# Designing a minibinder against an Arc family DNA-binding protein

The target was an Arc family DNA-binding protein from Enterobacterales, possibly a single domain of it.

Target sequence: MTKYPSQLQDKFNLRFPDGMREAIAERAKLNGRSMNSEIIQIIEDAIKRDAIIEDALEQRGDIRLDESKVSELEQLQEKIIAVQKSENSLLKRQIEILRRMADDKKPT

The site was mostly helical, running from target Arg49 to Arg99, with a loop around Leu65. It mixed greasy side chains, such as Leu57, Leu73, Leu91 and Ile95, with many polar and charged ones.

Starting binder, 79 residues: SALMRRIARILSRNFDLDPEFLGSPPGQAQFDRNYRNQRRILDSMGLSEDEIDSILFDAVQRAEAVQNGEIDEDFDDDD

In silico complex, binder last:
């Protein structure tokens, strides 16, 4: 290994919609991660959610509904919910930031 | 059936119907994406279109009731 870690990684200039950078930065601080690490985690979670769904769609077993099949569905949904809650919490924070910015600019 | 009601209860937890969030473009996009994904999963389980429509309708109705404080998230209405 002849390069520093930052020199081994691809780089991309990311532009954020209004409020999104602040929402991510706040979550990164709460999670004890750098901004870069938090963004990577968000991307990894999105890829994981898609993989979870695709794996479920590829599994075709006995389609007779019983308690075992419903329990398997519940376990699948718990994984999906975890990612969705994380995504929605971030988006809700962005929305809140945007509304606060709009309120600060209103004439009084 | 009881199994169908349990499925609807399980899926209801996937829908975030906070009015402020749902009324926003990101919230609408997340609802549409989630609804579409849940339909695909139910179809992969071999449920008929009518069964899927009924389950998803019940799941969304339940999620709305939970959001409005009308029932708890773990409410069981099998009785």
């Amino acid at each position: 290994m002849t390069k520093y870690p930052s020199q081994l990684q691809d780089k991309f200039n990311l532009r954020f919609p209004d409020g999104m950078r602040e929402a991510i930065a706040e979550r990164a601080k709460l999670n004890g991660r750098s901004m870069n690490s938090e963004i990577i985690q968000i991307i990894e979670d999105a890829i994981k959610r898609d993989a979870i769904i695709e794996d479920a769609l590829e599994q075709r077993g006995d389609i007779r509904l019983d308690e075992s099949k419903v329990s398997e569905l519940e376990q699948l949904q718990e994984k999906i919910i975890a990612v969705q809650k994380s995504e929605n919490s971030l988006l809700k924070r962005q929305i809140e930031i945007l509304r606060r910015m709009a309120d600060d600019k209103k004439p009084t | 059936s009881a199994l169908m009601r349990r499925i609807a209860r399980i899926l209801s937890r996937n829908f975030d119907l906070d009015p402020e969030f749902l009324g926003s473009p990101p919230g609408q996009a997340q609802f549409d994406r989630n609804y579409r994904n849940q339909r695909r999963i139910l179809d992969s389980m071999g449920l008929s279109e009518d069964e899927i429509d009924s389950i998803l309708f019940d799941a969304v109705q339940r999620a709305e009731a939970v959001q409005n404080g009308e029932i708890d998230e773990d409410f069981d209405d099998d009785d």

The binder's helix 1 followed the target from Leu65 to Ile81, helix 2 lay near target Ile95, and helix 3 reached from target Leu91 across to Leu57. All structures and outcomes described here were computed, with each design judged at its modelled interface, and none was measured. Each round edited the best design so far, called the parent.

## Helix 2 and the start of helix 1

In round 1, the predicted effect of E20A on binding was neutral. Binder Glu20, in helix 2, had formed a salt bridge with target Arg99, whereas alanine offered only a backbone hydrogen bond. That charge pair therefore seemed dispensable, as solvent-exposed ones often are. The parent was retained.

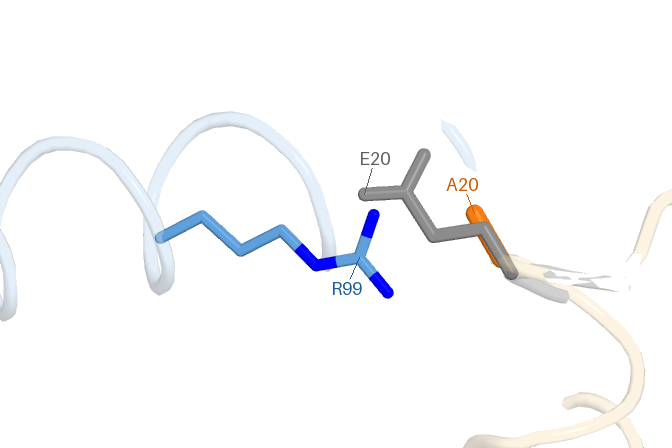
E20A beside target Arg99, with the old side chain in gray, the new one in orange and target residues in blue. Only one of the repeated predictions is pictured each time, with dashes for its possible hydrogen bonds; the text follows the consensus of the predictions, so the two can differ.

The modelled consequence of L3I/E20K/I41F in round 2 was weakened binding. Binder Ile3 only grazed target Leu65 and Val70, where leucine had rested against Leu65, Asp66 and Glu67. Binder Lys20 put a positive charge beside target Arg99. In helix 3, Phe41 reached beyond target Leu76 to Ile53, Ala56, Leu57 and Ile80, but the broader contact did not rescue the combination, which was dropped.

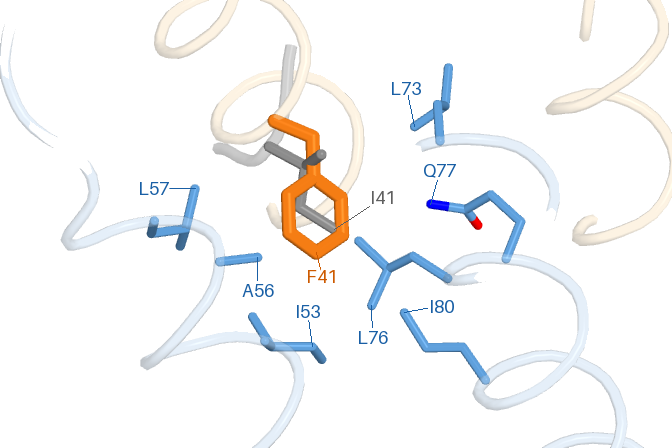
I41F among target Ile53, Ala56, Leu57, Leu76 and Ile80.

In round 3, L3F was predicted to make the binder tighter than its parent. Phenylalanine met the same target residues as leucine, Leu65, Asp66 and Glu67, so its larger flat surface may simply have covered them better. Nearby, binder Met45 gained a backbone hydrogen bond with target Leu65, although binder Arg6 lost its salt bridge to target Glu74. This became the parent.

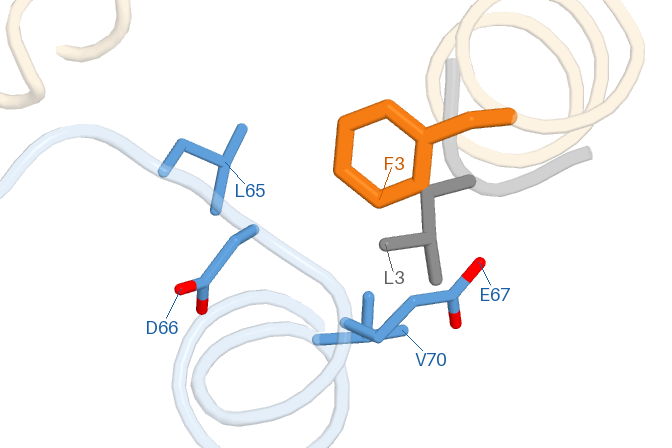
L3F with target Leu65, Asp66, Glu67 and Val70.

## Helices 1 and 3 around the target's loop

The expected effect of I7L/N34M/E51A in round 4 was much weaker binding. The variant could not be placed reliably on the target, so its contacts were unknown. In the parent, binder Ile7 had nestled against target Leu65 and Leu73, binder Asn34 had touched target Gln84, and binder Glu51 had paired with target Arg64. Any of these could have mattered, and the edits were discarded.

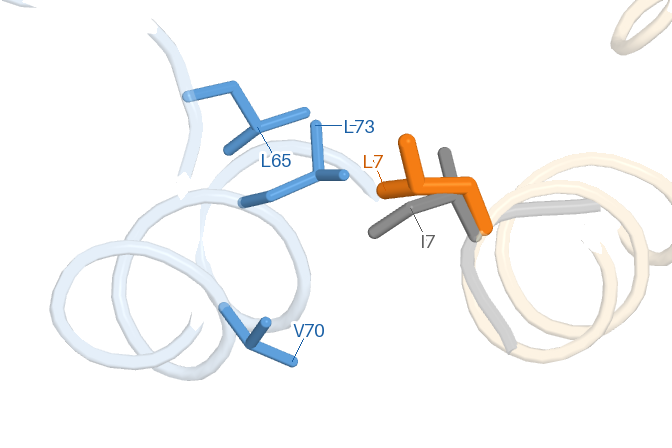
I7L laid onto the parent's pose, near target Leu65, Val70 and Leu73.

Round 5's variant, N34I/S44A/L47G, brought a predicted gain in affinity. In helix 3, Ile34 kept the contact with target Gln84, while Ala44 stayed against target Leu57 and let go of Arg60. Gly47, in the following binder loop, gave up most of leucine's contact with target Arg64 and Leu65. Alanine favors helices and glycine permits tight turns, so the backbone may have settled more comfortably, though no edit could be credited individually. All three were carried forward.

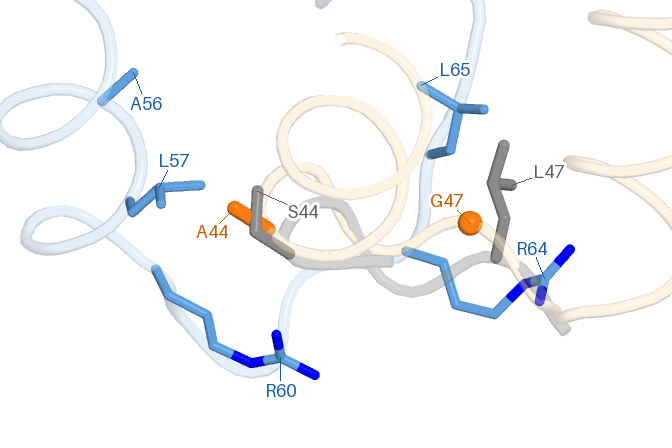
S44A and L47G near target Leu57, Arg60, Arg64 and Leu65.

In round 6, the computed effect of F3E/P26E/Q61E on binding was strongly detrimental. Binder Glu3 lost the ring's hold on target Leu65, Asp66 and Glu67, plausibly because a carboxylate suits neither a leucine nor acidic neighbors. Binder Glu26 lay against target Leu91 and Ile95, where proline had only brushed the surface, and position 61 made no lasting contact before or after. The parent stood.

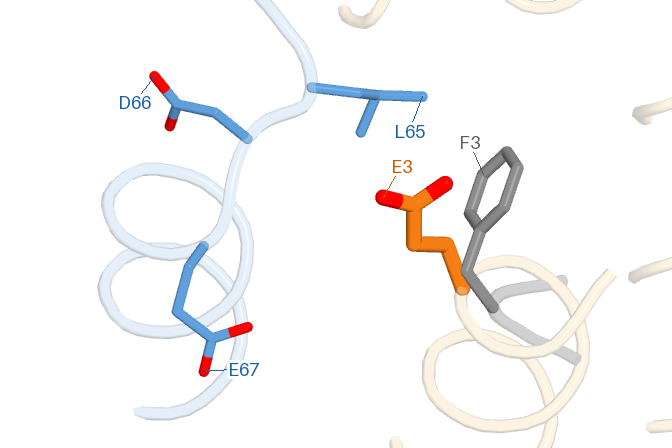
F3E beside target Leu65, Asp66 and Glu67.

The predicted consequence of F3Y/I7V/F21W in round 7 was greatly weakened binding. Binder Tyr3 kept phenylalanine's contacts and added a hydrogen bond to the backbone of target Leu65. The shorter Val7, however, lost target Leu65 and Val70, keeping Leu73. Binder Trp21 touched the same target residues as Phe21, but neighboring Asp18 lost its salt bridge to target Lys92. Even conservative substitutions may have disturbed a close fit, and none was kept.

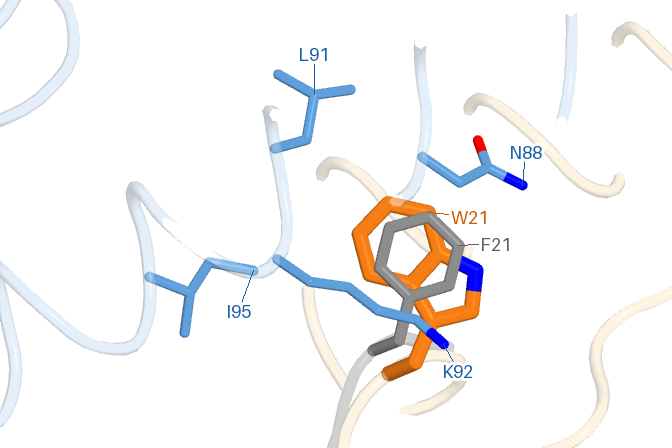
F21W against target Asn88, Leu91, Lys92 and Ile95.

## Helix 4 and the polar contacts

In round 8, E64R was predicted to leave the binder neither tighter nor looser. Binder position 64, in helix 4, had no persistent target contact with either side chain, which probably explained why reversing its charge mattered so little. The parent kept its glutamate.

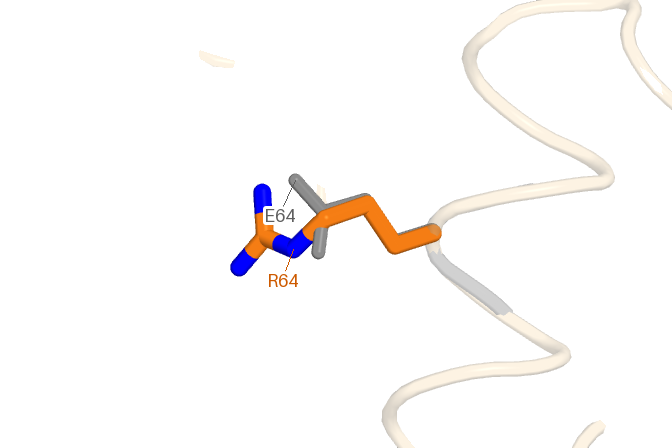
E64R, with no target residue close enough to be drawn.

The expected effect of D16E/Q30R/F75E in round 9 was stronger binding. Binder Glu16, in the loop after helix 1, kept the salt bridge to target Lys92 and, being longer, also touched Asn88. Arg30, in helix 3, replaced glutamine's hydrogen bond to target Glu87 with a salt bridge and still bonded to Asn88, despite approaching the like charge of Arg49. Binder position 75 stayed clear of the target. Better reach and charge pairing offered a plausible explanation, and the variant became the parent.

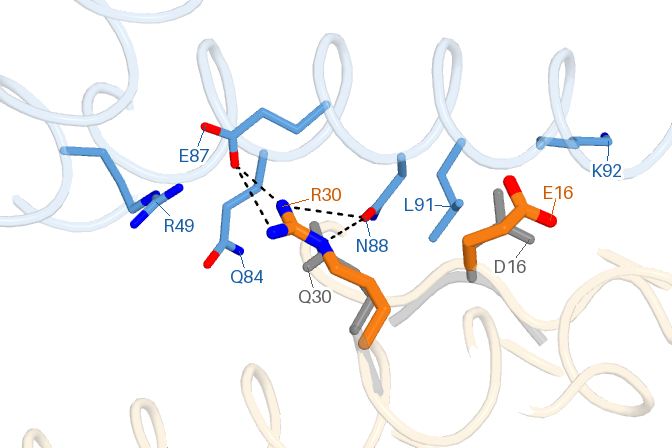
Q30R and D16E with target Arg49, Glu87, Asn88, Leu91 and Lys92.

Round 10's variant, R9Y/R33E/M45R, showed a large predicted loss of affinity and was dropped. No trustworthy binding arrangement emerged. Binder Arg9 had lacked a stable partner, but Arg33 had paired with target Asp50, which glutamate would be expected to repel. Binder Met45 had lain against target Lys69, Glu72 and Leu73, where arginine's charge may have been hard to accommodate.

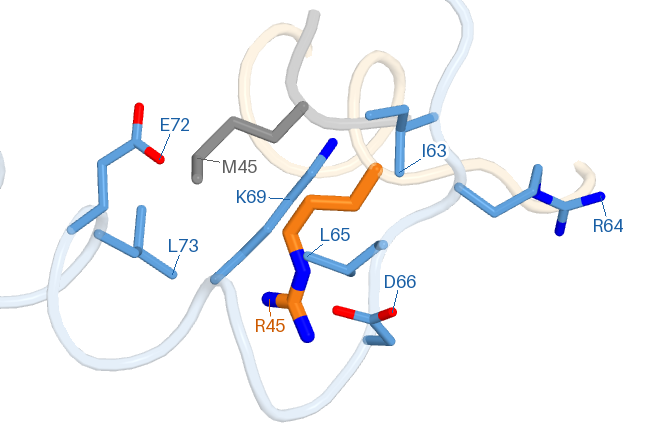
M45R laid onto the parent's pose, near target Leu65, Lys69, Glu72 and Leu73.

## Helix 2 and its neighbors

In round 11, the modelled effect of F3D/R13I/E20Y on binding was severely detrimental. The variant's position on the target was uncertain, leaving only the old contacts as a guide. It removed the binder's ring from target Leu65 and Val70, along with the charges that had paired binder Arg13 with target Glu78 and binder Glu20 with target Arg99. Round 1 made the last of these losses the least suspicious. The parent was unchanged.

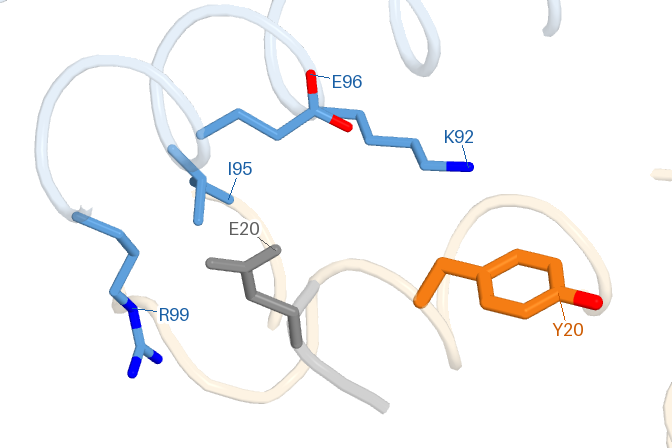
E20Y laid onto the parent's pose, near target Lys92, Ile95, Glu96 and Arg99.

The computed consequence of E16K/F21W/P26S in round 12 was much weaker binding. Binder Lys16 could not pair with target Lys92 as glutamate had, and Trp21 also lost that lysine while keeping Leu91 and Ile95. Binder Ser26 gave up proline's contact with target Ile95. Together the edits seemed to loosen this end of the interface, and they were set aside.

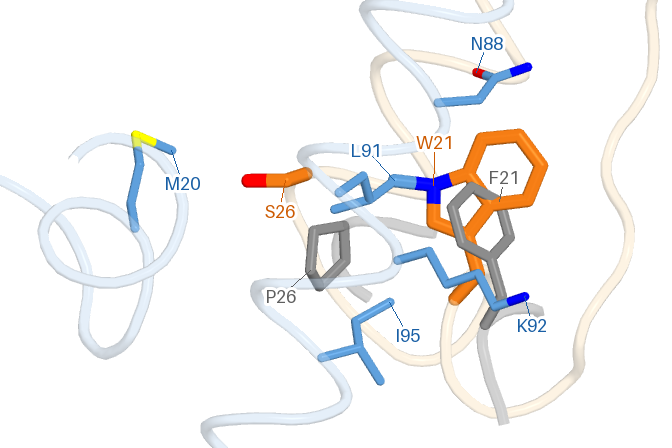
F21W and P26S near target Asn88, Leu91, Lys92 and Ile95.

In round 13, E20H/P26Y/R40L was predicted to make the binder looser than its parent. Binder His20 still touched target Arg99 but lost the salt bridge and the contact with Ile95. Binder Tyr26 met target Leu91 instead of Ile95, while Leu40 rested on target Leu57 as arginine had. Reduced coverage of target Ile95 may have contributed. The edits were not kept.

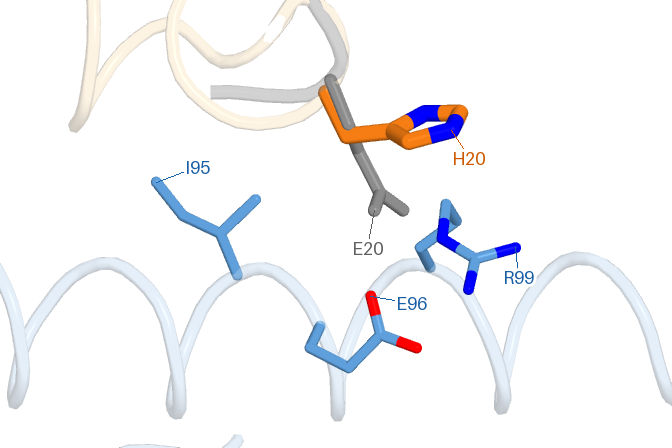
E20H beside target Ile95, Glu96 and Arg99.

The expected effect of I7V/N14A/E20L in round 14 was far weaker binding. Binder Val7 retained only a faint touch on target Leu73. Ala14 lacked the amide with which binder Asn14 had bonded to target Gln77 and Gln84, and it also lost Ile81. Binder Leu20 spread across target Lys92, Ile95, Glu96 and Arg99, apparently without offsetting the losses along helix 1. The parent remained.

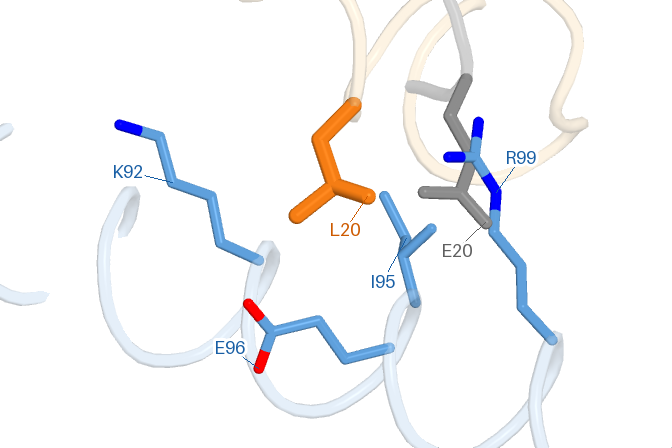
E20L among target Lys92, Ile95, Glu96 and Arg99.

## Helix 3 and both ends of the site

Round 15's variant, E16Y/G27Q/R40Y, gave a steep predicted drop in affinity and was discarded. It had no dependable placement on the target. Binder Tyr16 removed the charge facing target Lys92, Gln27 added bulk where glycine had skimmed target Leu91 and Ile95, and Tyr40 replaced a flexible arginine beside target Leu57. The separate effects could not be resolved.

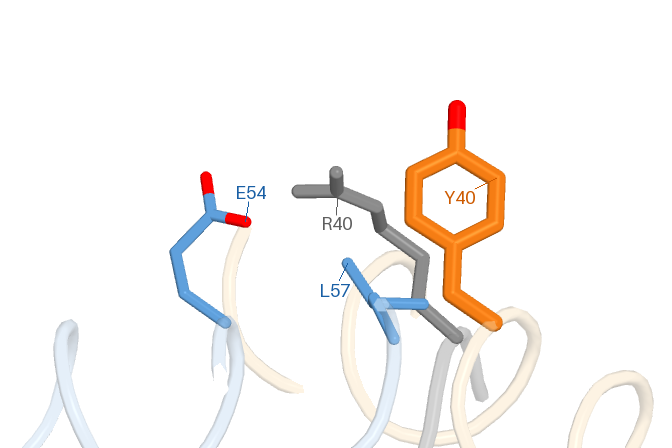
R40Y laid onto the parent's pose, near target Glu54 and Leu57.

In round 16, the predicted effect of R30I on binding was strongly detrimental. This edit alone left the complex without a reliable arrangement. Binder Arg30, like the original glutamine, had made polar bonds to target Glu87 and Asn88 while touching Leu91. Isoleucine's side chain could form no such bonds, suggesting that this position needed reach and a hydrogen-bonding tip. Arginine stayed.

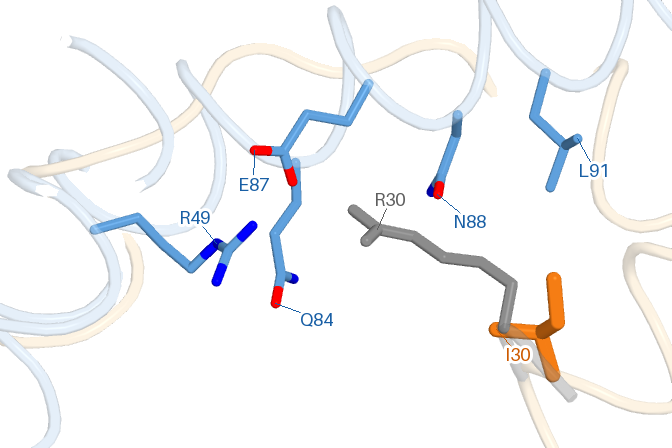
R30I laid onto the parent's pose, near target Arg49, Glu87, Asn88 and Leu91.

The modelled consequence of F3R in round 17 was weakened binding. Binder Arg3 kept target Val70 but lost Leu65, Asp66 and Glu67, forming no salt bridge with either acid. The backbone bond between binder Met45 and target Leu65 also disappeared. Nonpolar coverage seemed more useful here than opposite charge, and phenylalanine was retained.

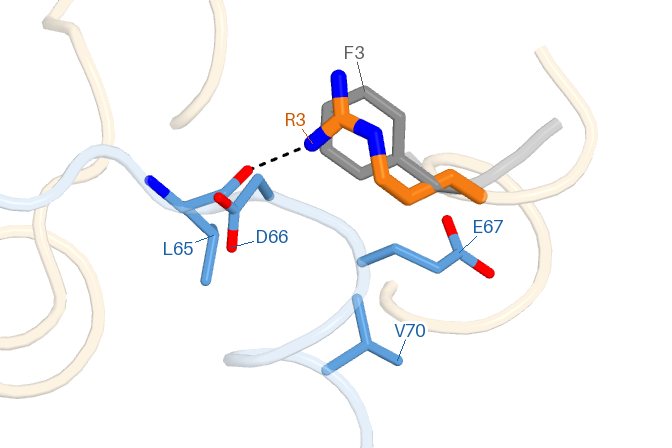
F3R with target Leu65, Asp66, Glu67 and Val70.

In round 18, E16Y/F21M/E73Y was predicted to make the binder looser than its parent. Binder Met21 preserved phenylalanine's contacts with target Leu91, Lys92 and Ile95. Binder Tyr16 still touched target Asn88 but lost the salt bridge to Lys92, and binder Tyr73 lost glutamate's bridge to target Lys85. Leaving these lysines with fewer acidic partners may have been the cost, and the edits were dropped.

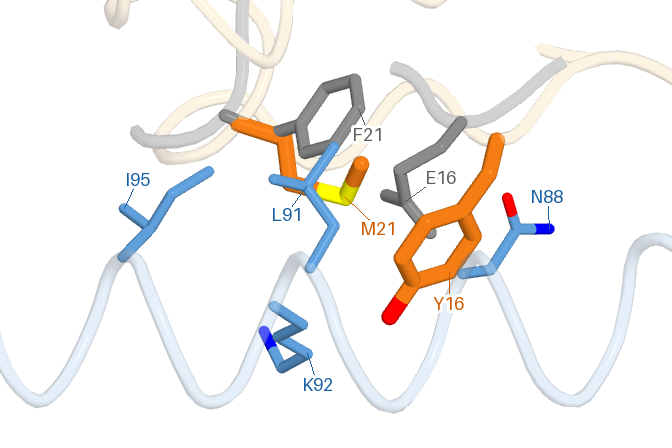
F21M and E16Y near target Asn88, Leu91, Lys92 and Ile95.

## The whole interface

The best design was the round 9 variant, carrying L3F/D16E/Q30R/N34I/S44A/L47G/F75E. It was predicted to bind far better than the starting design, and its interface was modelled with confidence.

Final sequence: SAFMRRIARILSRNFELDPEFLGSPPGQARFDRIYRNQRRILDAMGGSEDEIDSILFDAVQRAEAVQNGEIDEDEDDDD

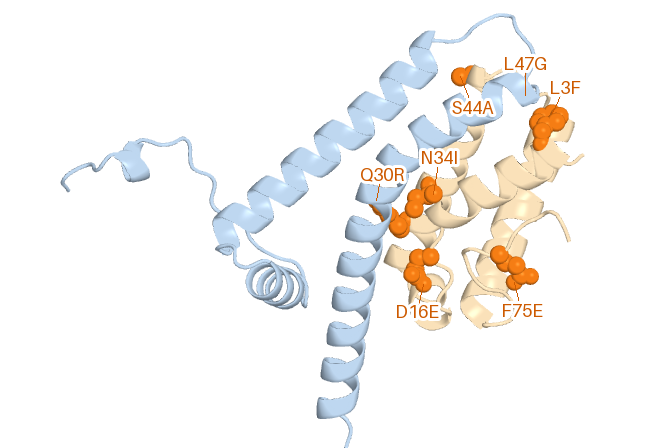
The final complex, with the target in pale blue, the binder in pale orange and side chains that differ from the start as orange spheres.

The clearest preferences came from single edits. The predictions favored phenylalanine at binder position 3, over target Leu65 and Val70, and a long polar side chain at position 30, where arginine engaged target Glu87 and Asn88. They disfavored arginine at the former and isoleucine at the latter. Binder Ala20 and Arg64 were each tolerated.

Evidence from combined edits was less direct. It favored keeping binder Ile7 and Met45 against target Leu73, Phe21 and Pro26 against target Ile95, and Asn14 bonded to target Gln77 and Gln84. It also favored an acid at binder position 16 facing target Lys92, arginines at 13 and 33 facing target Glu78 and Asp50, and Ile34 together with small residues at 44 and 47. On these predictions, a designer should be wary of acids at binder position 3, valine at 7, tryptophan at 21, and removing the negative charge at 16.